# Substitutions in a minibinder against Shewanella glutamyl-tRNA reductase

The target is glutamyl-tRNA reductase from Shewanella, possibly a single domain of it: MLHNPSNKVPVKLSNAGGFTLKSFTRDEQAESDVWLLHEAIDLCQEGQQFYVQATLGTDDYNIKRIFIHMADIRKCMLDRLTPLFSVVRSSQARPIDSQTYHQQSSRRHYAKAEQVIQQQPLPQVIAVLVETEQQVLVHLKQAARKTKNQRVASQLAEGIAWLQMSCDTMKNLSVVHT

The starting binder is a helical miniprotein of 70 residues: MESEEERERRLRRLARKLMRRALAKRPGMSKSKRRSAFRKARRRARDRGGGLTPAELRLQLAAQLFVLLN

Predicted starting complex, target first:
Amino acid sequence: MLHNPSNKVPVKLSNAGGFTLKSFTRDEQAESDVWLLHEAIDLCQEGQQFYVQATLGTDDYNIKRIFIHMADIRKCMLDRLTPLFSVVRSSQARPIDSQTYHQQSSRRHYAKAEQVIQQQPLPQVIAVLVETEQQVLVHLKQAARKTKNQRVASQLAEGIAWLQMSCDTMKNLSVVHT
Amino acid sequence: MESEEERERRLRRLARKLMRRALAKRPGMSKSKRRSAFRKARRRARDRGGGLTPAELRLQLAAQLFVLLN
């Protein structure tokens, strides 16, 4: 609980939008900044691991360059987001342990891409990746809009922007096929 | 090995591309909504505190605007 319940300041009742609405709540306990940060980092870790492997398995120079860039963006995001746990955690009462979130998020988002990259021609692989990245971007944008920590919001916004630009580039390549 | 000046130029180019991307979808969007989004984006970009170069600040502004509008 992030709330300091000691009622050290009398509730004046004067403007009572019901108890200040979310007094202990730093924004809907279910979506604490710790959770938002964990999810974003997990998405970045999964994507980085995928694109590093995809780079090694790709012979097309233009595609390889894009996969390298996709991995690099995620590495940069991870380097910038991971230290923010100490900032976010100090403002949270007691986060859910990491074990629960690990079960939920591991490798789920890129499973289809991993399957098709081994068995399908590049246009199909690119189409699946564009779809995957659009879903990842939705999650990251939601986290950026919900977080109350401005450093987290800033790092997510910059990463989202780079990811969107790279996704647009990848979409353009999906029309280059035989 | 990229010099600081080369990095600044690269980031400025990226910020311009991103700004165009953020605004391109809705050229007829309400001027009021656009102005409000710019004020919010500018505020958020400056709340990062010190340590950002001019190109980094421009990129941050463009990124915040992109998230708010897209």

The site is a mostly helical stretch of the target, from Lys141 to Asp168. Binder helix 1 lies against the target's nonpolar Ala161, Trp162 and Met165 and reaches Asp168. Helix 3 covers target Ala157 and Ile160, while helix 2 approaches the more polar edge around target Ser154. All structures and binding outcomes here come from prediction, with nothing measured at the bench.

## Arg21Phe and Leu59Ala

In the starting binder, our first lead, Arg21 on helix 1 rests against target Gln164 and forms a salt bridge with Asp168, while Leu59 on helix 3 touches target Trp162. Together, Arg21Phe and Leu59Ala are predicted to strongly disfavor binding. No reliable complex emerges, and the pair is dropped. Losing either the charge pair or the nonpolar contact could be responsible.

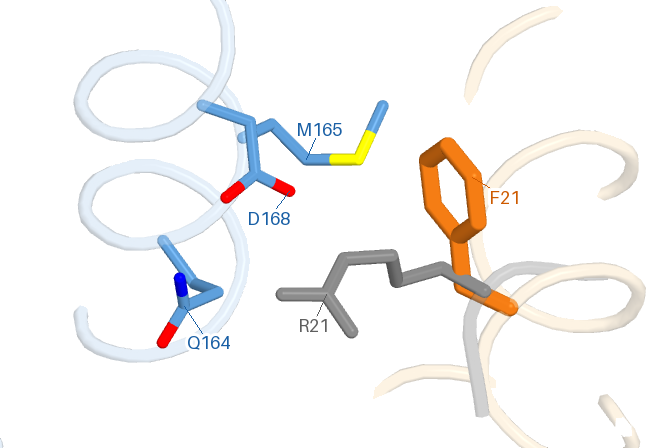
Arg21Phe laid onto the earlier pose, with the old side chain in gray, the new one in orange, and target Gln164, Met165 and Asp168 in blue. Dashes in these pictures mark polar contacts in a single prediction; the text counts only contacts that most of the models share.

## Arg48Val

Arg48, on binder helix 2, lies against target Ser154. With Arg48Val, the design is modelled as a tighter binder and becomes the current lead. Valine keeps the serine contact, and binder Leu14 now also reaches target Met165. A long, charged side chain is apparently unnecessary here.

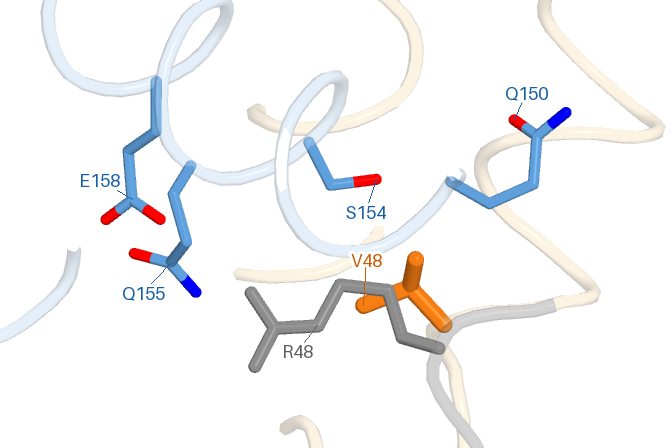
Arg48Val beside target Gln150, Ser154, Gln155 and Glu158.

## Arg44Glu

One turn earlier, binder Arg44 only brushes target Ala144, Arg145, Thr147, Gln150, Ala153 and Ser154. In the Arg44Glu design, the computed interaction is greatly weakened. The binder has no dependable placement, so arginine stays. Such light contacts hardly explain so large a loss, though a shorter, acidic side chain may be a poor match for nearby backbone carbonyls.

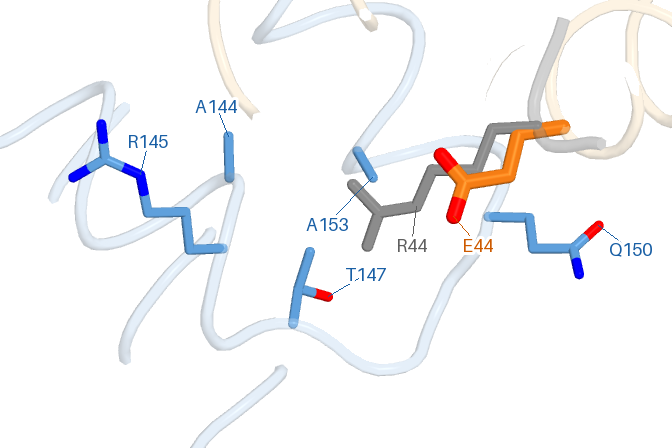
Arg44Glu with target Ala144, Arg145, Thr147, Gln150 and Ala153.

## Asn70Val

The binder's terminal residue, Asn70, makes a backbone hydrogen bond to target Lys141. Should the binder carry Asn70Val, its affinity is expected to rise, and the substitution is kept. Valine merely grazes target Lys141 and Arg145, and binder Val48 loses touch with target Ser154. These contacts do not account for the gain.

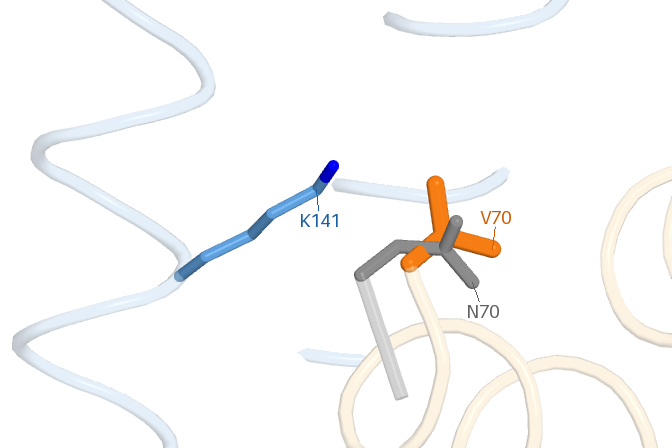
Asn70Val near target Lys141.

## Leu11Met, Ala63Val and Phe66Tyr

Binder Leu11 touches target Trp162. On helix 3, Ala63 sits against target Ala157, and Phe66 against target Lys141, Ile160 and Gln164. The predicted consequence of Leu11Met, Ala63Val and Phe66Tyr is much weaker binding, and the current lead stands. There is no trustworthy pose to inspect. A branched valine might crowd the close approach of the two alanines, but this design cannot single out a cause.

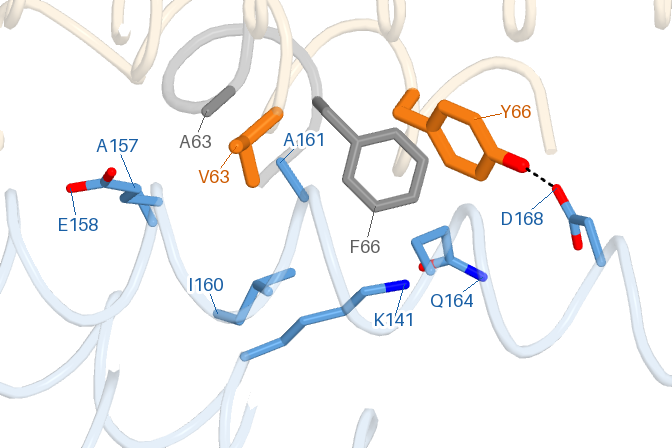
Phe66Tyr and Ala63Val facing target residues including Lys141, Ala157, Ile160 and Gln164.

## Arg21Met

Arg21Met changes only the binder arginine that lies along target Gln164 and pairs with Asp168. In the prediction, it seems to diminish affinity sharply, leaving the binding mode unresolved, and it is discarded. Methionine is long and flexible but uncharged, which suggests that shape cannot stand in for the salt bridge.

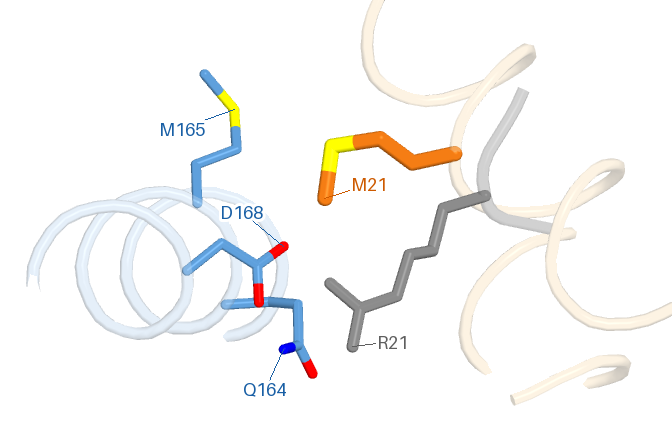
Arg21Met with target Gln164, Met165 and Asp168.

## Asp47Ala

Asp47, on binder helix 2, has no consistent partner on the target. Asp47Ala is predicted to favor binding and joins the current lead. The new methyl group rests against target Gln150. Alanine also suits a helix better than aspartate and removes a charge from the rim of the interface, either of which may help.

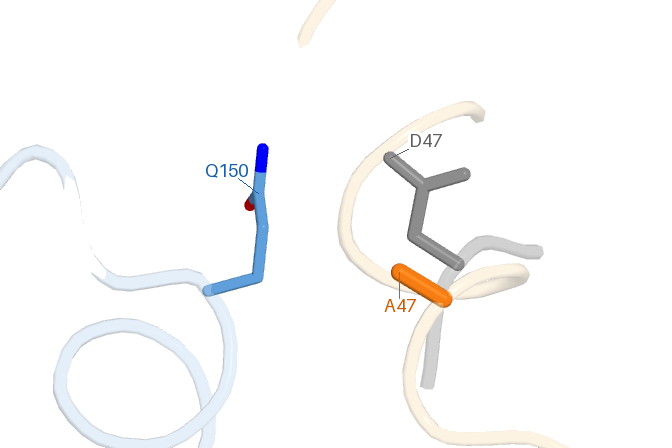
Asp47Ala beside target Gln150.

## Arg21His and Leu59Arg

Binder Arg21 still meets target Gln164 and Asp168, and Leu59 leans on target Trp162. The design with Arg21His and Leu59Arg is modelled as a far looser binder than the current lead. It finds no convincing pose and is set aside. Histidine probably cannot maintain the salt bridge, and arginine brings charge to a nonpolar contact, but their effects are entangled here.

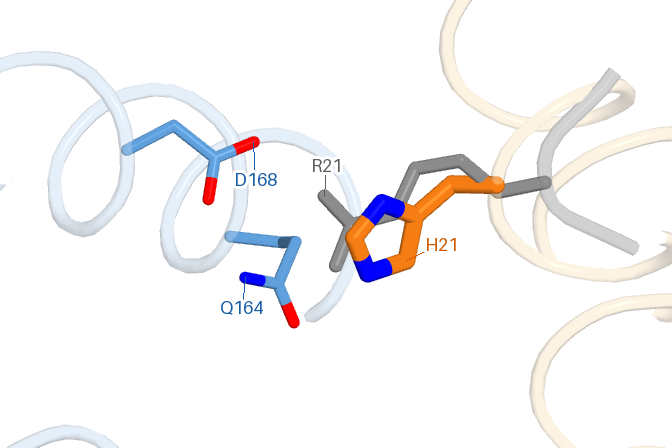
Arg21His laid onto the earlier pose, with target Gln164 and Asp168.

## Arg21His

This design makes Arg21His alone, opposite target Gln164 and Asp168, leaving binder Leu59 in place. The predicted interaction is greatly weakened, with no well-defined complex, and the current lead is unchanged. Histidine is thus enough to cause a large loss, probably because it is short and mostly neutral. The effect of Leu59Arg itself remains unknown.

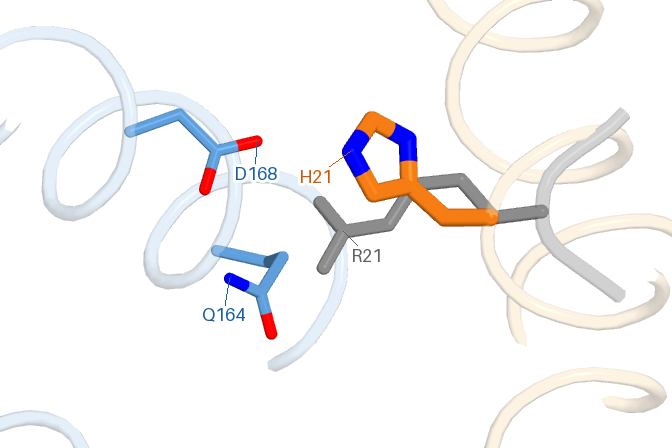
The single Arg21His substitution on the earlier pose, near target Gln164 and Asp168.

## Arg21Ile

Arg21Ile puts a branched hydrocarbon where the binder's arginine meets target Gln164 and Asp168. Should the binder carry it, affinity is expected to fall steeply. The pose is uncertain, and arginine is retained. Every replacement tried here lacks a stable positive charge, so the pairing with target Asp168 is the likeliest common explanation.

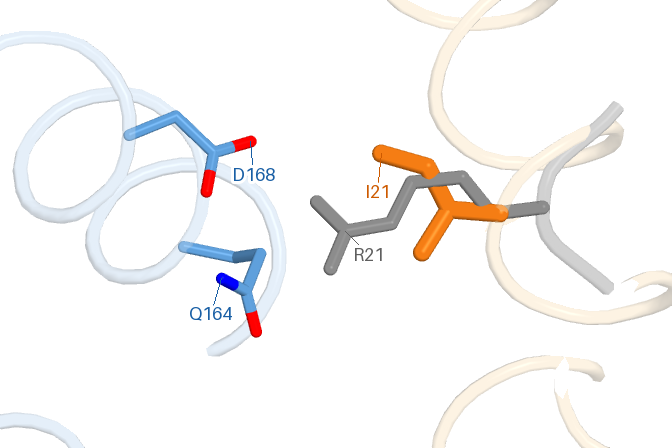
Arg21Ile superimposed on the earlier pose, with target Gln164 and Asp168.

## Glu56Lys and Gln64Asn

On binder helix 3, Glu56 makes no lasting target contact, while Gln64 hydrogen-bonds to target Ser154 and touches Ala157. The computed consequence of Glu56Lys with Gln64Asn is stronger binding, and both are carried forward.

Lys56 forms a salt bridge with target Glu158, although it also comes near the positive target Arg80. The shorter Asn64 preserves the bond to Ser154, and binder Arg44 settles against target Gln150. The new charge pair is a plausible source of the gain, but neither substitution is tested alone.

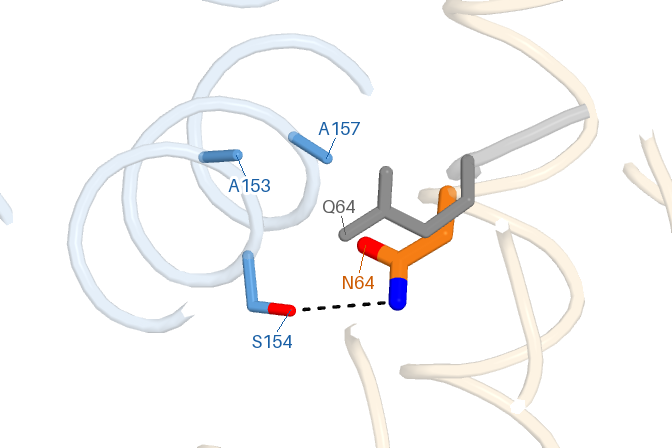
Gln64Asn with target Ala153, Ser154 and Ala157.

## Leu11Phe, Lys40Leu and Phe66Tyr

Binder Leu11 contacts target Trp162, Lys40 on helix 2 has no regular partner, and Phe66 lies against target Lys141, Ile160 and Gln164. Together, Leu11Phe, Lys40Leu and Phe66Tyr seem to enhance predicted affinity, and this design becomes the current lead.

Phe11 brings an aromatic ring against the tryptophan, and Leu40 just reaches target Gln150. Tyr66 keeps the Lys141 contact and hydrogen-bonds to Gln164. Elsewhere, binder Leu59 meets target Glu158, and binder Gln60 trades its packing on target Ser154 and its bond to that backbone for hydrogen bonds to Ser154 and Glu158. Credit cannot be divided among the substitutions. Tyrosine is clearly tolerated in this setting, however, which shifts suspicion for the earlier triple's loss toward Leu11Met or Ala63Val.

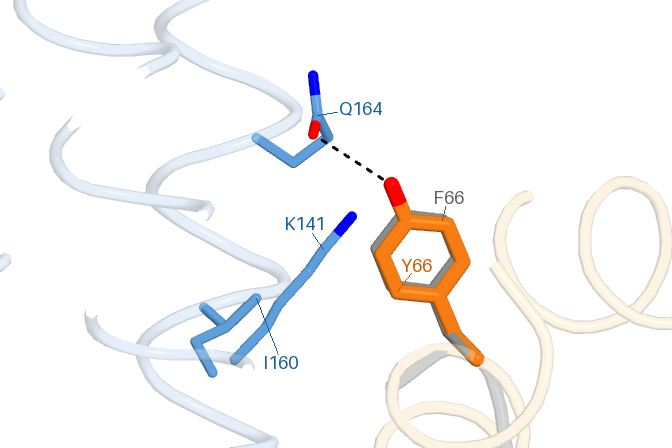
Phe66Tyr among target Lys141, Ile160 and Gln164.

## Arg44Phe and Asn64Ile

Binder Arg44 now hydrogen-bonds to target Gln150 and the backbone of Ala144, lies against Gln150 and Ala153, and bonds to Ser154 through its own backbone. Binder Asn64 hydrogen-bonds to target Ser154 and touches it and Ala157. Arg44Phe with Asn64Ile is predicted to disfavor binding heavily. No credible docking results, and neither is kept. Both new side chains lack hydrogen-bonding groups, so the polar network probably suffers, though either change could dominate.

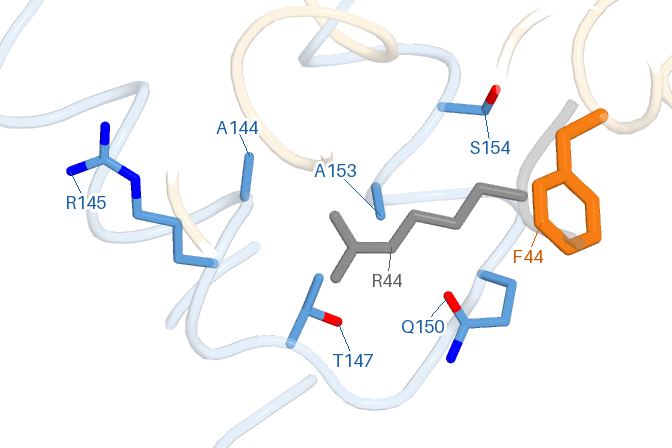
Arg44Phe laid onto the earlier pose, with target Ala144, Arg145, Thr147, Gln150, Ala153 and Ser154.

## Leu14Asn

Leu14, on binder helix 1, nestles against target Trp162 and Met165. With Leu14Asn, the design is modelled as a looser binder than the current lead, so leucine stays. Asparagine holds on to Met165 but loses Trp162. Binder Leu59 and Gln60 also let go of target Glu158, and new contacts, including a hydrogen bond from binder Tyr66 to target Lys141, apparently do not compensate. A polar amide is probably poor cover for this hydrophobic patch.

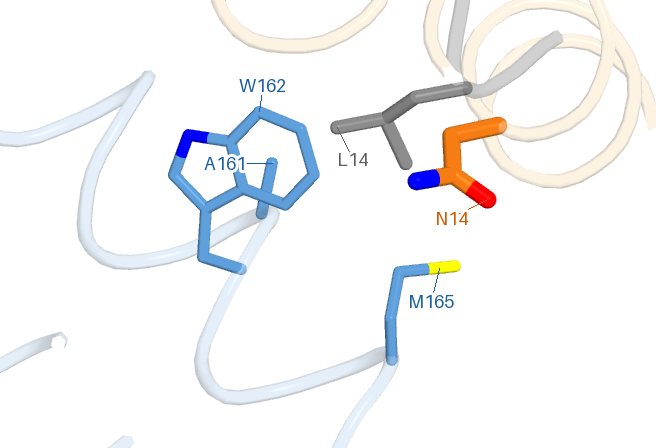
Leu14Asn facing target Ala161, Trp162 and Met165.

## Leu40Glu

Binder Leu40 makes only glancing contact with target Gln150. In the Leu40Glu design, the predicted interaction is roughly preserved, and the current lead stays. Glutamate gains a hydrogen bond to Gln150, while binder Gln60 shifts back to the backbone of target Ser154 and loses Glu158. These changes may cancel, or this peripheral position may simply matter little.

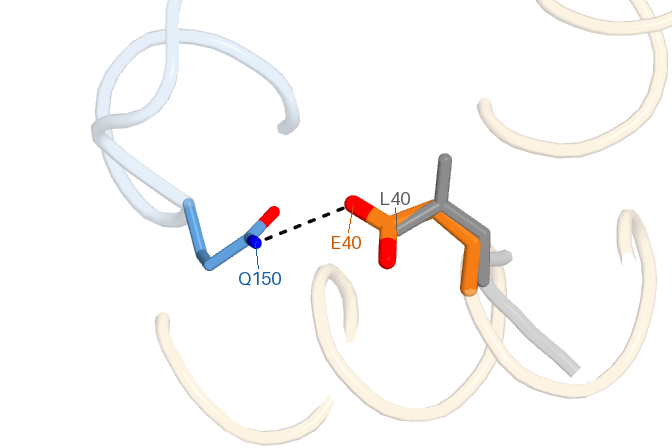
Leu40Glu beside target Gln150.

## Lys56Gln, Gln60Asn and Asn64Phe

Along binder helix 3, Lys56 pairs with target Glu158 near Arg80, Gln60 hydrogen-bonds to target Ser154 and Glu158, and Asn64 bonds to Ser154 while touching Ala157. Should the binder carry Lys56Gln, Gln60Asn and Asn64Phe, its affinity is expected to fall a long way, and the set is rejected.

Gln56 has no steady partner, and Asn60 reaches only Ser154. Phe64 lies on target Ala153 and Ala157 without a hydrogen bond, and binder Arg44 loses its backbone bond to Ser154. The likely cost is the combined loss of polar links to Glu158 and Ser154.

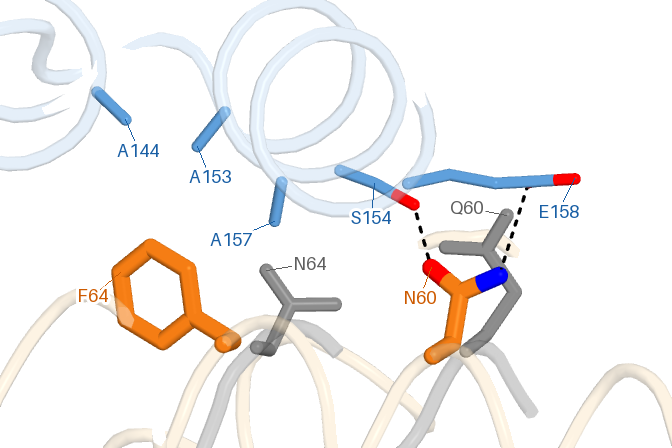
Asn64Phe and Gln60Asn with target Ala144, Ala153, Ser154, Ala157 and Glu158.

## The resulting binder and what the target wants

The best design carries Leu11Phe, Lys40Leu, Asp47Ala, Arg48Val, Glu56Lys, Gln64Asn, Phe66Tyr and Asn70Val. It is predicted to bind far better than the start, with a confidently modelled interface.

Its sequence is: MESEEERERRFRRLARKLMRRALAKRPGMSKSKRRSAFRLARRRARAVGGGLTPAKLRLQLAANLYVLLV

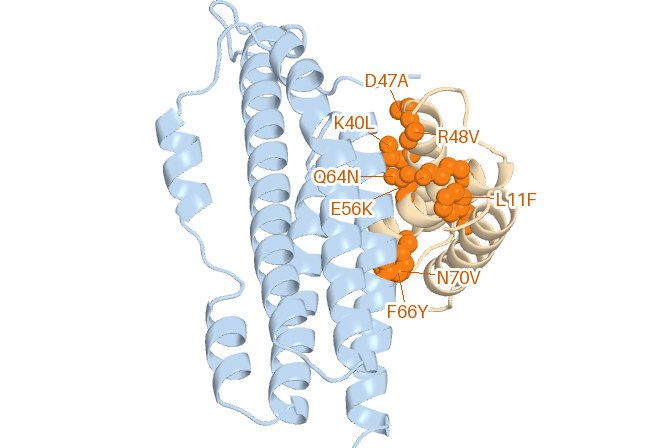
The final complex, with the target in pale blue, the binder in pale orange, and side chains that differ from the start as orange spheres.

The predictions favor a nonpolar center flanked by specific polar partners. Binder Phe11, Leu14, Leu18 and Leu59 cover the target patch of Ala161, Trp162 and Met165, while binder Ala63 and Val67 cover target Ala157 and Ile160. On one flank, the clearest preference is for binder Arg21 opposite target Asp168, with binder Tyr66 bonding to target Gln164 nearby. On the other, the favored design uses binder Arg44, Lys56, Gln60 and Asn64 to engage target Gln150, Ser154 and Glu158, though much of that evidence comes from combined substitutions.

At the rim, small uncharged side chains are favored at binder positions 47, 48 and 70, and position 40 accepts leucine or glutamate about equally. The predictions argue against removing the charge at 21, reversing it at 44, putting a polar amide at 14, or trading the hydrogen bonds around target Ser154 and Glu158 for hydrophobic bulk.